Tuning an antibody Fv against a Lar family protein

The target is a Lar family restriction alleviation protein from Phascolarctobacterium. Its binding site centres on a strand running from valine to serine and the threonine-bearing turn that follows, bordered by neighbouring loops and part of a helix.

Target sequence: MNDKNLKPCPFCGGQAVFVPLSTCSGYIACVDCNIAIKTVWDDRLNRIKNGETWDEKAAKMWNRRCENATD

Starting Fv: VH: QVQLQQWGAGLLKPSETLSLTCAVYGVSVSEQDLYWIRQPPGKGLEWIGEIDDSGITNYNPSLKSRVTISVDTSKNQFSLKLSSVTAADTAVYYCARNNFTRSGGRYILVNIWGQGTMVTVSS VL: DIQMTQSPSSLSASVGDRVTITCRASQSIYNLLNWYQQKPGKAPKLLIYAAFLLQSGVPSRFSGSGSGTDFTLTISSLQPEDFATYYCQQLYGEEVTFGQGTKLEIK

This is the structural model for those sequences.
């Protein structure tokens, strides 16, 4: 995951951040309104080859938006 | 007030197996990201390994051949075994947990450490 | 393996001083960095997570900044209870690594 990939919070426009819980789990939260997605886990068995890391999975979930919805 | 309490033998001879247990109170052990960390006297912190909420283990490569972390869900406990100890394994050993939870309608990070167990490997 | 280098390894400061401790990663860890405080005989206590988020119950004089490879913990006005050893911790790589620690002593 690249360090600039999170869109602003869909509810308040605030900054979103990754929060790690372990080497293979974490979540995303808004620093302002505290809205968050649920904990996301690595595809640990597949991480070496084809699996997604928790942050890649979480970013896709967080960023899923219609472009005009934020305006 | 959720806490971790840990115990195990604090004095070992070389070649013995270190065995520590950590009891989890107030929440299910299976809903946590669980860790073992050690600290040699006067030195820094070293991660030993972890077991995540899905049950997958990940160990420090320098210790991997000697480490087993396991969970006993019936007792709500998790454990560390470190085989073939030497004087270099003398340290304070900590269990720890991370959890993402709700409190008062807000999401919070919970980070809890056990009290530590001093383990001395005699020469 | 991701190495975490803290500076300084120790420092002396007076109550009321502004103190800055740095942590450098050997490769980018984005914002996946925590700061801990440890007092003698006690377990570490989480201060800052995700590089800049303040843990519940931690005084607002503590702050974190940085991303990528360079990170800073700042204490804006040092209090007597802040004399301790501070550790950074990365959780990006395949293993967890800590910085070697910074001991903050009373001058």
């Amino acid at each position: 995951m690249n360090d600039k990939n999170l869109k602003p919070c869909p509810f308040c426009g605030g900054q979103a951040v990754f929060v790690p819980l372990s080497t293979c789990s974490g979540y995303i939260a808004c620093v302002d309104c505290n809205i968050a997605i649920k904990t996301v886990w690595d595809d640990r068995l597949n991480r070496i080859k084809n699996g997604e890391t928790w942050d890649e999975k979480a970013a896709k979930m967080w960023n899923r938006r219609c472009e005009n919805a934020t305006d | 007030q959720v806490q971790l309490q840990q115990w195990g033998a604090g004095l070992l001879k070389p070649s013995e197996t270190l065995s520590l247990t950590c009891a989890v109170y107030g929440v299910s052990v299976s809903e946590q990201d669980l860790y073992w960390i050690r600290q040699p006297p006067g030195k820094g912190l070293e991660w030993i390994g972890e077991i995540d909420d899905s049950g997958i283990t990940n160990y420090n490569p320098s210790l991997k051949s000697r480490v087993t972390i396991s969970v006993d869900t019936s007792k709500n406990q998790f454990s560390l075994k470190l085989s073939s100890v030497t004087a270099a394994d003398t340290a304070v050993y900590y269990c720890a947990r991370n959890n993402f939870t709700r409190s008062g309608g807000r999401y919070i990070l919970v980070n809890i450490w056990g009290q530590g167990t001093m383990v001395t490997v005699s020469s | 393996d991701i190495q975490m280098t803290q500076s300084p390894s120790s420092l002396s400061a007076s109550v009321g001083d502004r103190v800055t401790i740095t942590c450098r990663a050997s490769q980018s860890i984005y914002n996946l960095l925590n700061w801990y405080q440890q007092k003698p005989g006690k377990a570490p206590k989480l201060l800052i997570y995700a590089a800049f988020l303040l843990q519940s119950g931690v005084p607002s004089r503590f702050s974190g900044s940085g991303s990528g490879t360079d990170f800073t913990l700042t204490i804006s006005s040092l209090q007597p209870e802040d004399f301790a050893t501070y550790y950074c911790q990365q959780l990006y790589g395949e293993e967890v690594t800590f910085g070697q620690g910074t001991k903050l002593e009373i001058k």

Residues are numbered sequentially along each chain, rather than by an antibody scheme. Antibody residues carry the label VH or VL, and all others belong to the target. VH initially covers Leu21 to Thr23 and reaches Tyr27, Ala36 and Trp41, while VL lies along Val17 to Pro20 and touches Trp54.

All structures and effects here come from computer prediction, and none has been confirmed by experiment. Each variant is built on and compared with the template, the best design up to that point.

1. Mutating VH asparagine 98 to tyrosine, in CDR-H3, gives a predicted loss of affinity. The asparagine hydrogen bonds to the backbone of target Leu21, a job suited to a short amide. The variant cannot be placed on the target with confidence, so its contacts are unknown, but a bulky ring probably cannot reproduce that bond in the same space.

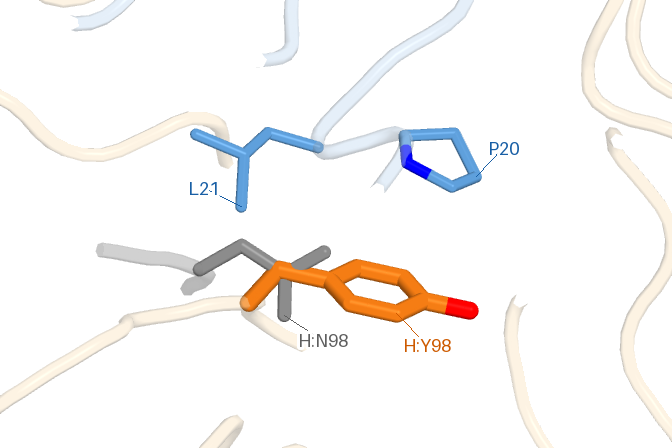
VH asparagine 98 to tyrosine beside target Pro20 and Leu21, with the old side chain gray, the new one orange and target residues blue. Only one of the repeated predictions is pictured each time, with dashes for its possible hydrogen bonds; the text counts only contacts that most of the models share.

2. With VH asparagine 98 to threonine, predicted affinity decreases sharply. Again there is no reliable model of the complex. Threonine is small and polar, but branches early and has a shorter reach. Taken with the tyrosine result, this suggests that the bond to the Leu21 backbone depends on the particular length and geometry of asparagine.

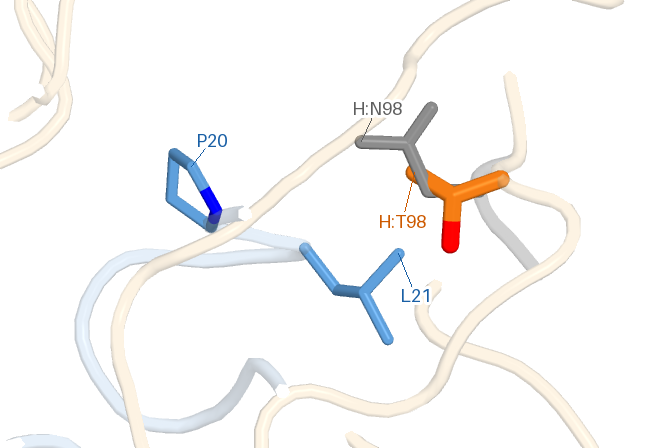
VH asparagine 98 to threonine near target Pro20 and Leu21, with the variant laid onto the template's pose.

3. The variant carrying VH tyrosine 107 to glutamate is predicted to bind more weakly. In the template, this CDR-H3 residue rests against target Ala36 and hydrogen bonds through its backbone to Asn34. The variant's placement is uncertain. Glutamate has the same backbone groups, so the likelier cause is the exchange of a ring for a charge beside a nonpolar methyl group.

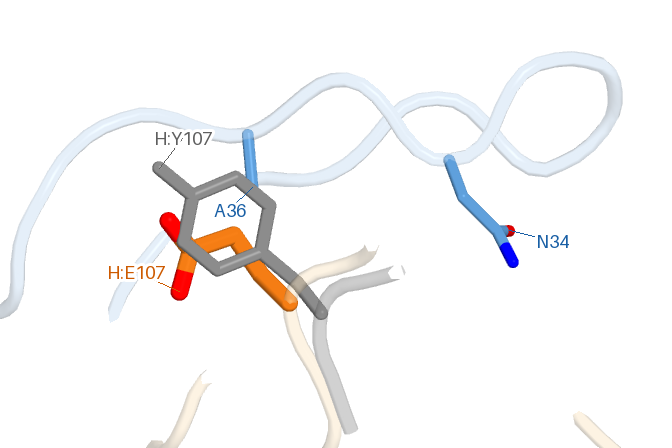
VH tyrosine 107 to glutamate, shown with target Asn34 and Ala36.

4. VL tyrosine 49 to phenylalanine decreases predicted affinity. This framework residue lies against target Val19, a contact that phenylalanine might be expected to keep, yet no dependable binding mode emerges. The missing hydroxyl seems to matter, although the template's contacts do not show why.

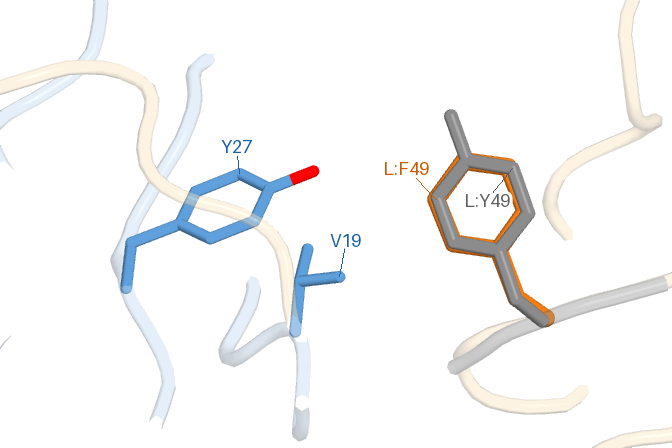
VL tyrosine 49 to phenylalanine near target Val19 and Tyr27, with the variant overlaid on the template's pose.

5. Changing VH aspartate 53 to serine, in CDR-H2, leaves predicted affinity about the same. Aspartate sits against target Trp41, whereas the shorter serine only grazes it. The neighbouring VH Ser54 picks up contact with that ring, which may compensate, and VL Tyr30 trades target Asn2 for Lys4. The template is kept.

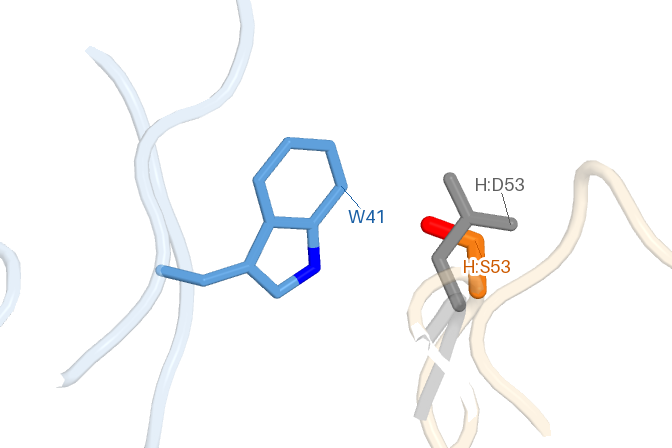
VH aspartate 53 to serine next to target Trp41.

6. VH asparagine 99 to tyrosine brings a predicted gain. Both side chains only brush target Leu21, so direct contact does not explain it. Elsewhere, VH Asp33 gains a hydrogen bond to Ser22, VL Tyr30 moves from Asn2 to Lys4, and VH Asp53 loses contact with Trp41. The effect may be indirect, perhaps through the shape of CDR-H3. This variant becomes the template.

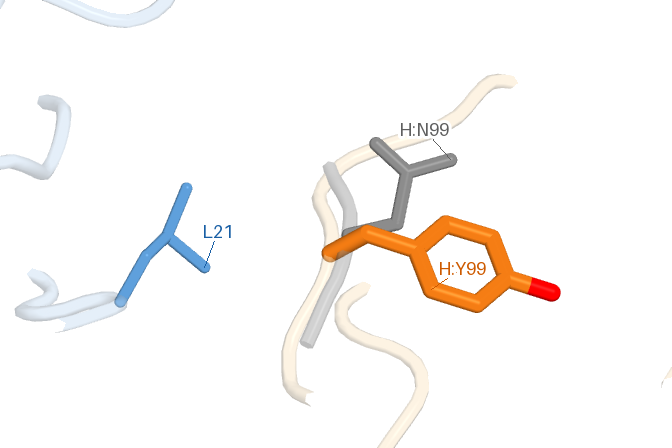
VH asparagine 99 to tyrosine beside target Leu21.

7. VL leucine 32 to phenylalanine, in CDR-L1, makes little predicted difference. Leucine nestles against target Phe18, Pro20 and Trp54, and the ring keeps those partners while extending to Asp55. VH Asp53 gains a salt bridge to Lys38, and VH Phe100 adds contact with Val19 and a backbone hydrogen bond to Tyr27, but VH Asp33 lets go of Ser22. The patch accepts an aromatic ring with no net benefit, and the mutation is not retained.

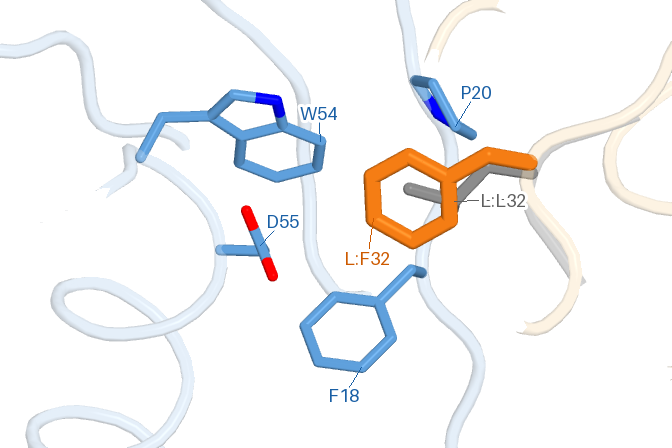
VL leucine 32 to phenylalanine among target Phe18, Pro20, Trp54 and Asp55.

8. Predicted affinity holds steady with VH tyrosine 107 to phenylalanine. The backbone bond to target Asn34 and the contact with Ala36 survive, and the residue now also leans on Asn34. Separately, VH Asp52 meets Trp41. Set beside the glutamate variant, this suggests that the ring is useful and its hydroxyl dispensable. Tyrosine stays in the template.

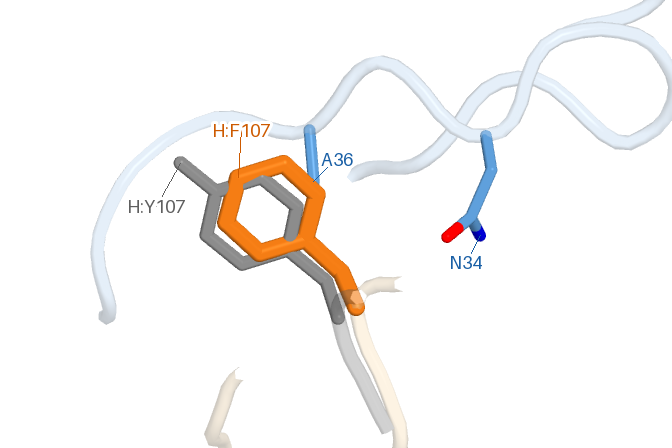
VH tyrosine 107 to phenylalanine alongside target Asn34 and Ala36.

9. VL glutamate 95 to glutamine, in CDR-L3, is predicted to bind about as tightly as the template. Either side chain makes only glancing contact with target Thr23. The charge appears to matter little at this peripheral position, and the mutation is set aside.

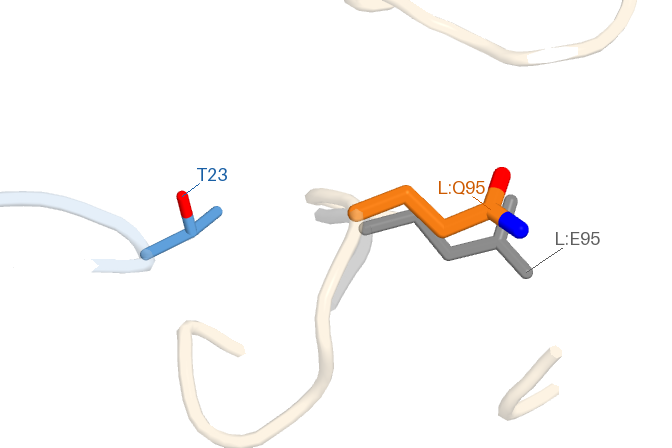
VL glutamate 95 to glutamine near target Thr23.

10. Replacing the next residue, VL valine 96 to isoleucine, has no clear predicted effect. Both branched, nonpolar side chains rest on target Thr23, so the extra carbon finds no new partner. VL Leu32 also loses contact with Trp54. Valine remains.

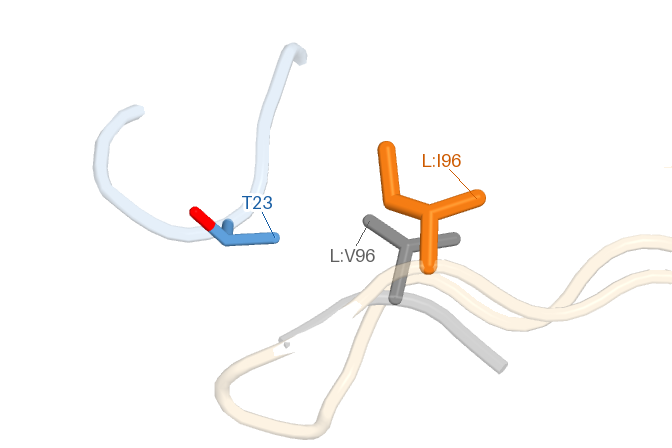
VL valine 96 to isoleucine beside target Thr23.

11. VH phenylalanine 100 to lysine causes a large predicted loss. The CDR-H3 ring lies against target Tyr27 and Ala36, whereas lysine holds no stable contact. The antibody shifts on the target, losing both the VH Tyr107 backbone bond to Asn34 and the VL Leu32 contact with Trp54. The ring probably anchors the whole binding mode, a role that a flexible, charged chain fills poorly on a largely nonpolar surface.

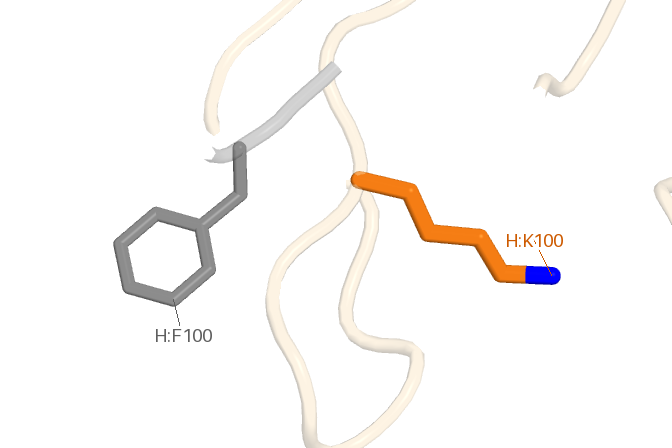
VH phenylalanine 100 to lysine, with the template laid onto the variant's pose and no target residues drawn.

12. After VL phenylalanine 52 to valine, in CDR-L2, predicted affinity is essentially unchanged. The ring covers target Val17 and Val31, while valine only skims Val31. New contacts from VH Leu109 to Leu21 and from VL Ala50 to Val19 may offset the difference. Phenylalanine stays, though it seems far less critical here than at VH 100.

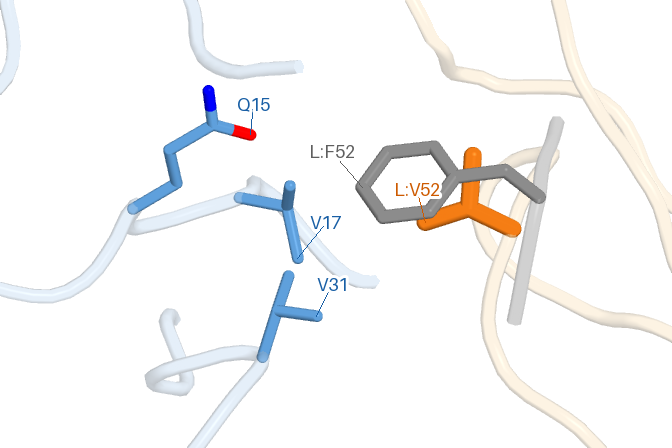
VL phenylalanine 52 to valine with target Gln15, Val17 and Val31.

13. The variant with VL leucine 32 to tyrosine is predicted to bind more tightly. Tyrosine keeps leucine's contacts with target Phe18, Pro20 and Trp54, and also reaches Asp55 and hydrogen bonds to it. Phenylalanine, tested on the same template, touches the same residues without that bond and without a predicted gain. The hydroxyl is therefore the likely source of the benefit, letting one side chain satisfy both a nonpolar patch and its acidic edge. This variant becomes the template.

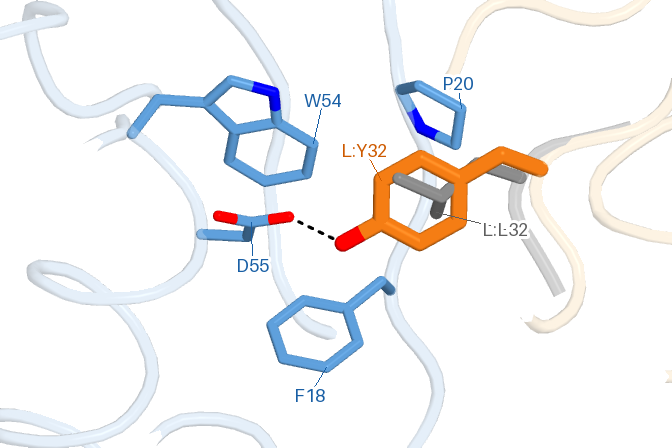
VL leucine 32 to tyrosine among target Phe18, Pro20, Trp54 and Asp55.

14. Tested on the new template, VL valine 96 to isoleucine is again neutral in the prediction. Here valine scarcely reaches target Thr23 and isoleucine makes fuller contact. Closer packing alone does not guarantee a predicted gain, and the mutation is not kept.

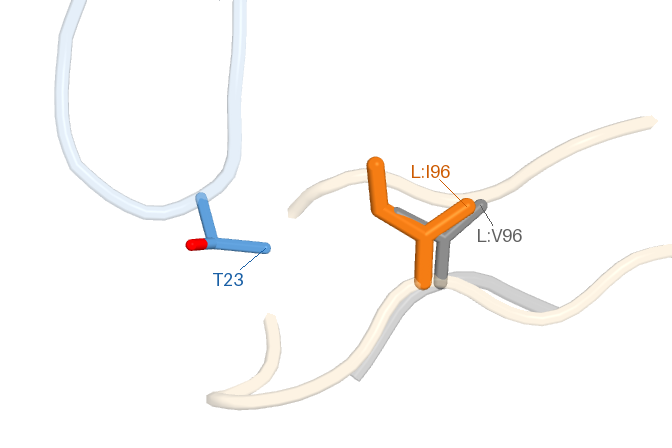
VL valine 96 to isoleucine next to target Thr23.

15. VL tyrosine 30 to leucine, in CDR-L1, produces neither a predicted gain nor a predicted loss. Tyrosine lies against target Lys4, which leucine hardly reaches. This contact near the target's N-terminus seems to contribute little. The template keeps tyrosine.

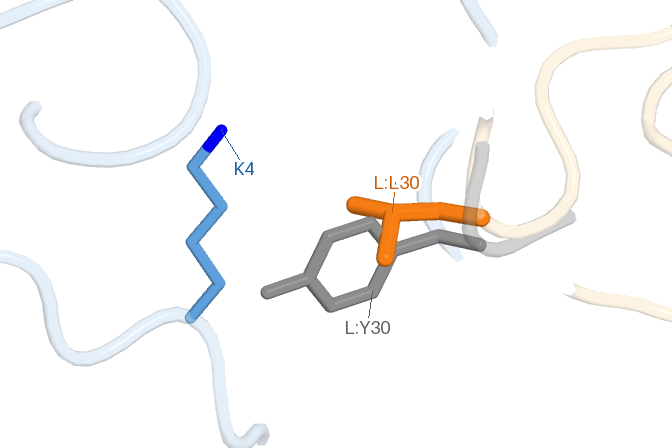
VL tyrosine 30 to leucine near target Lys4.

16. Trimming VH tyrosine 99 to alanine leaves predicted affinity much as it was. Like the asparagine and tyrosine before it, alanine has only marginal contact with target Leu21. The ring is thus dispensable in this template, and the earlier predicted gain may owe more to removing asparagine than to adding tyrosine. Tyr99 is nevertheless carried forward.

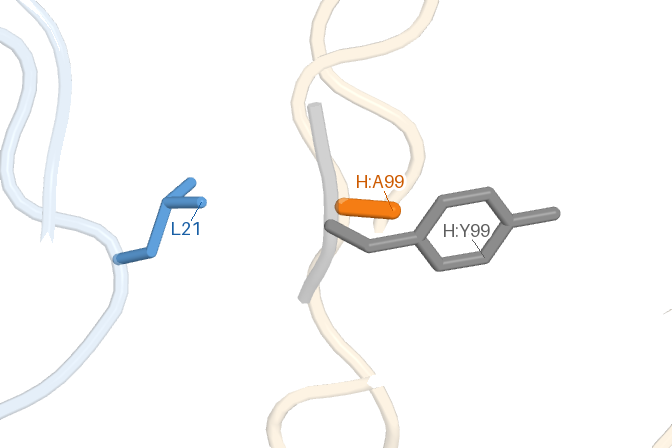
VH tyrosine 99 to alanine beside target Leu21.

17. With VH aspartate 53 to asparagine, predicted affinity increases. Aspartate has no consistent target contact in this template, whereas asparagine settles against Trp41, and VH Glu31 joins it there. A neutral amide may suit an aromatic surface better than a carboxylate does. Serine also removes the charge, without benefit on the starting template, so asparagine's extra reach or the changed background probably matters too. The mutation is kept.

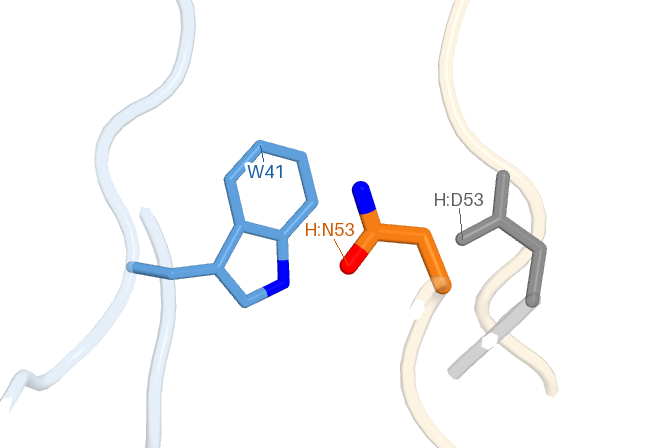
VH aspartate 53 to asparagine next to target Trp41.

The best design combines VH asparagine 99 to tyrosine, VL leucine 32 to tyrosine and VH aspartate 53 to asparagine. It is predicted to bind far more tightly than the starting Fv, with a confidently modelled interface.

Final Fv: VH: QVQLQQWGAGLLKPSETLSLTCAVYGVSVSEQDLYWIRQPPGKGLEWIGEIDNSGITNYNPSLKSRVTISVDTSKNQFSLKLSSVTAADTAVYYCARNYFTRSGGRYILVNIWGQGTMVTVSS VL: DIQMTQSPSSLSASVGDRVTITCRASQSIYNYLNWYQQKPGKAPKLLIYAAFLLQSGVPSRFSGSGSGTDFTLTISSLQPEDFATYYCQQLYGEEVTFGQGTKLEIK

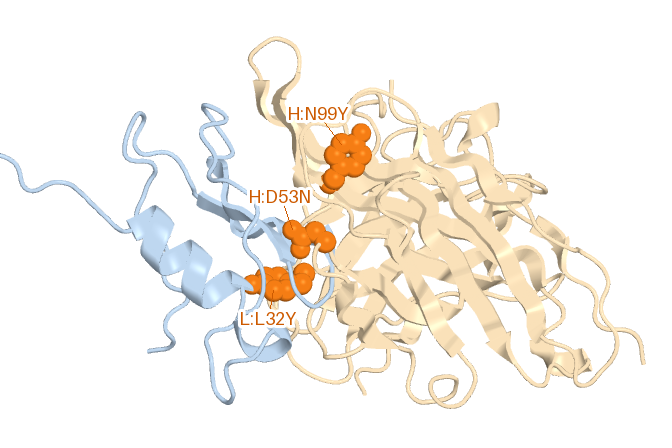
The whole final complex, with the target pale blue, the Fv pale orange and the side chains that differ from the start as orange spheres.

For this target, the predictions favor a precise polar centre flanked by aromatic side chains. At the centre, they call for asparagine at VH 98 to bond to the Leu21 backbone. VH Asp33, Tyr35, Glu50 and Asn58 supply further hydrogen bonds to Leu21, Ser22, Thr23 and Ser25, although their individual importance is untested. On the flanks, the predictions favor phenylalanine at VH 100 against Tyr27 and Ala36, either tyrosine or phenylalanine at VH 107 by Asn34 and Ala36, and tyrosine at VL 49 over Val19.

Predicted gains come from tyrosine at VL 32, which spans the Phe18, Pro20 and Trp54 patch and bonds to Asp55, and from asparagine at VH 53 against Trp41. At VH 99, tyrosine is preferred to asparagine, but alanine appears to serve as well. VL 30, 52, 95 and 96 tolerate the mutations tried. The changes to avoid, on these predictions, are putting charged side chains in place of the rings at VH 100 and 107, altering the size or shape of VH Asn98, and removing the hydroxyl of VL Tyr49.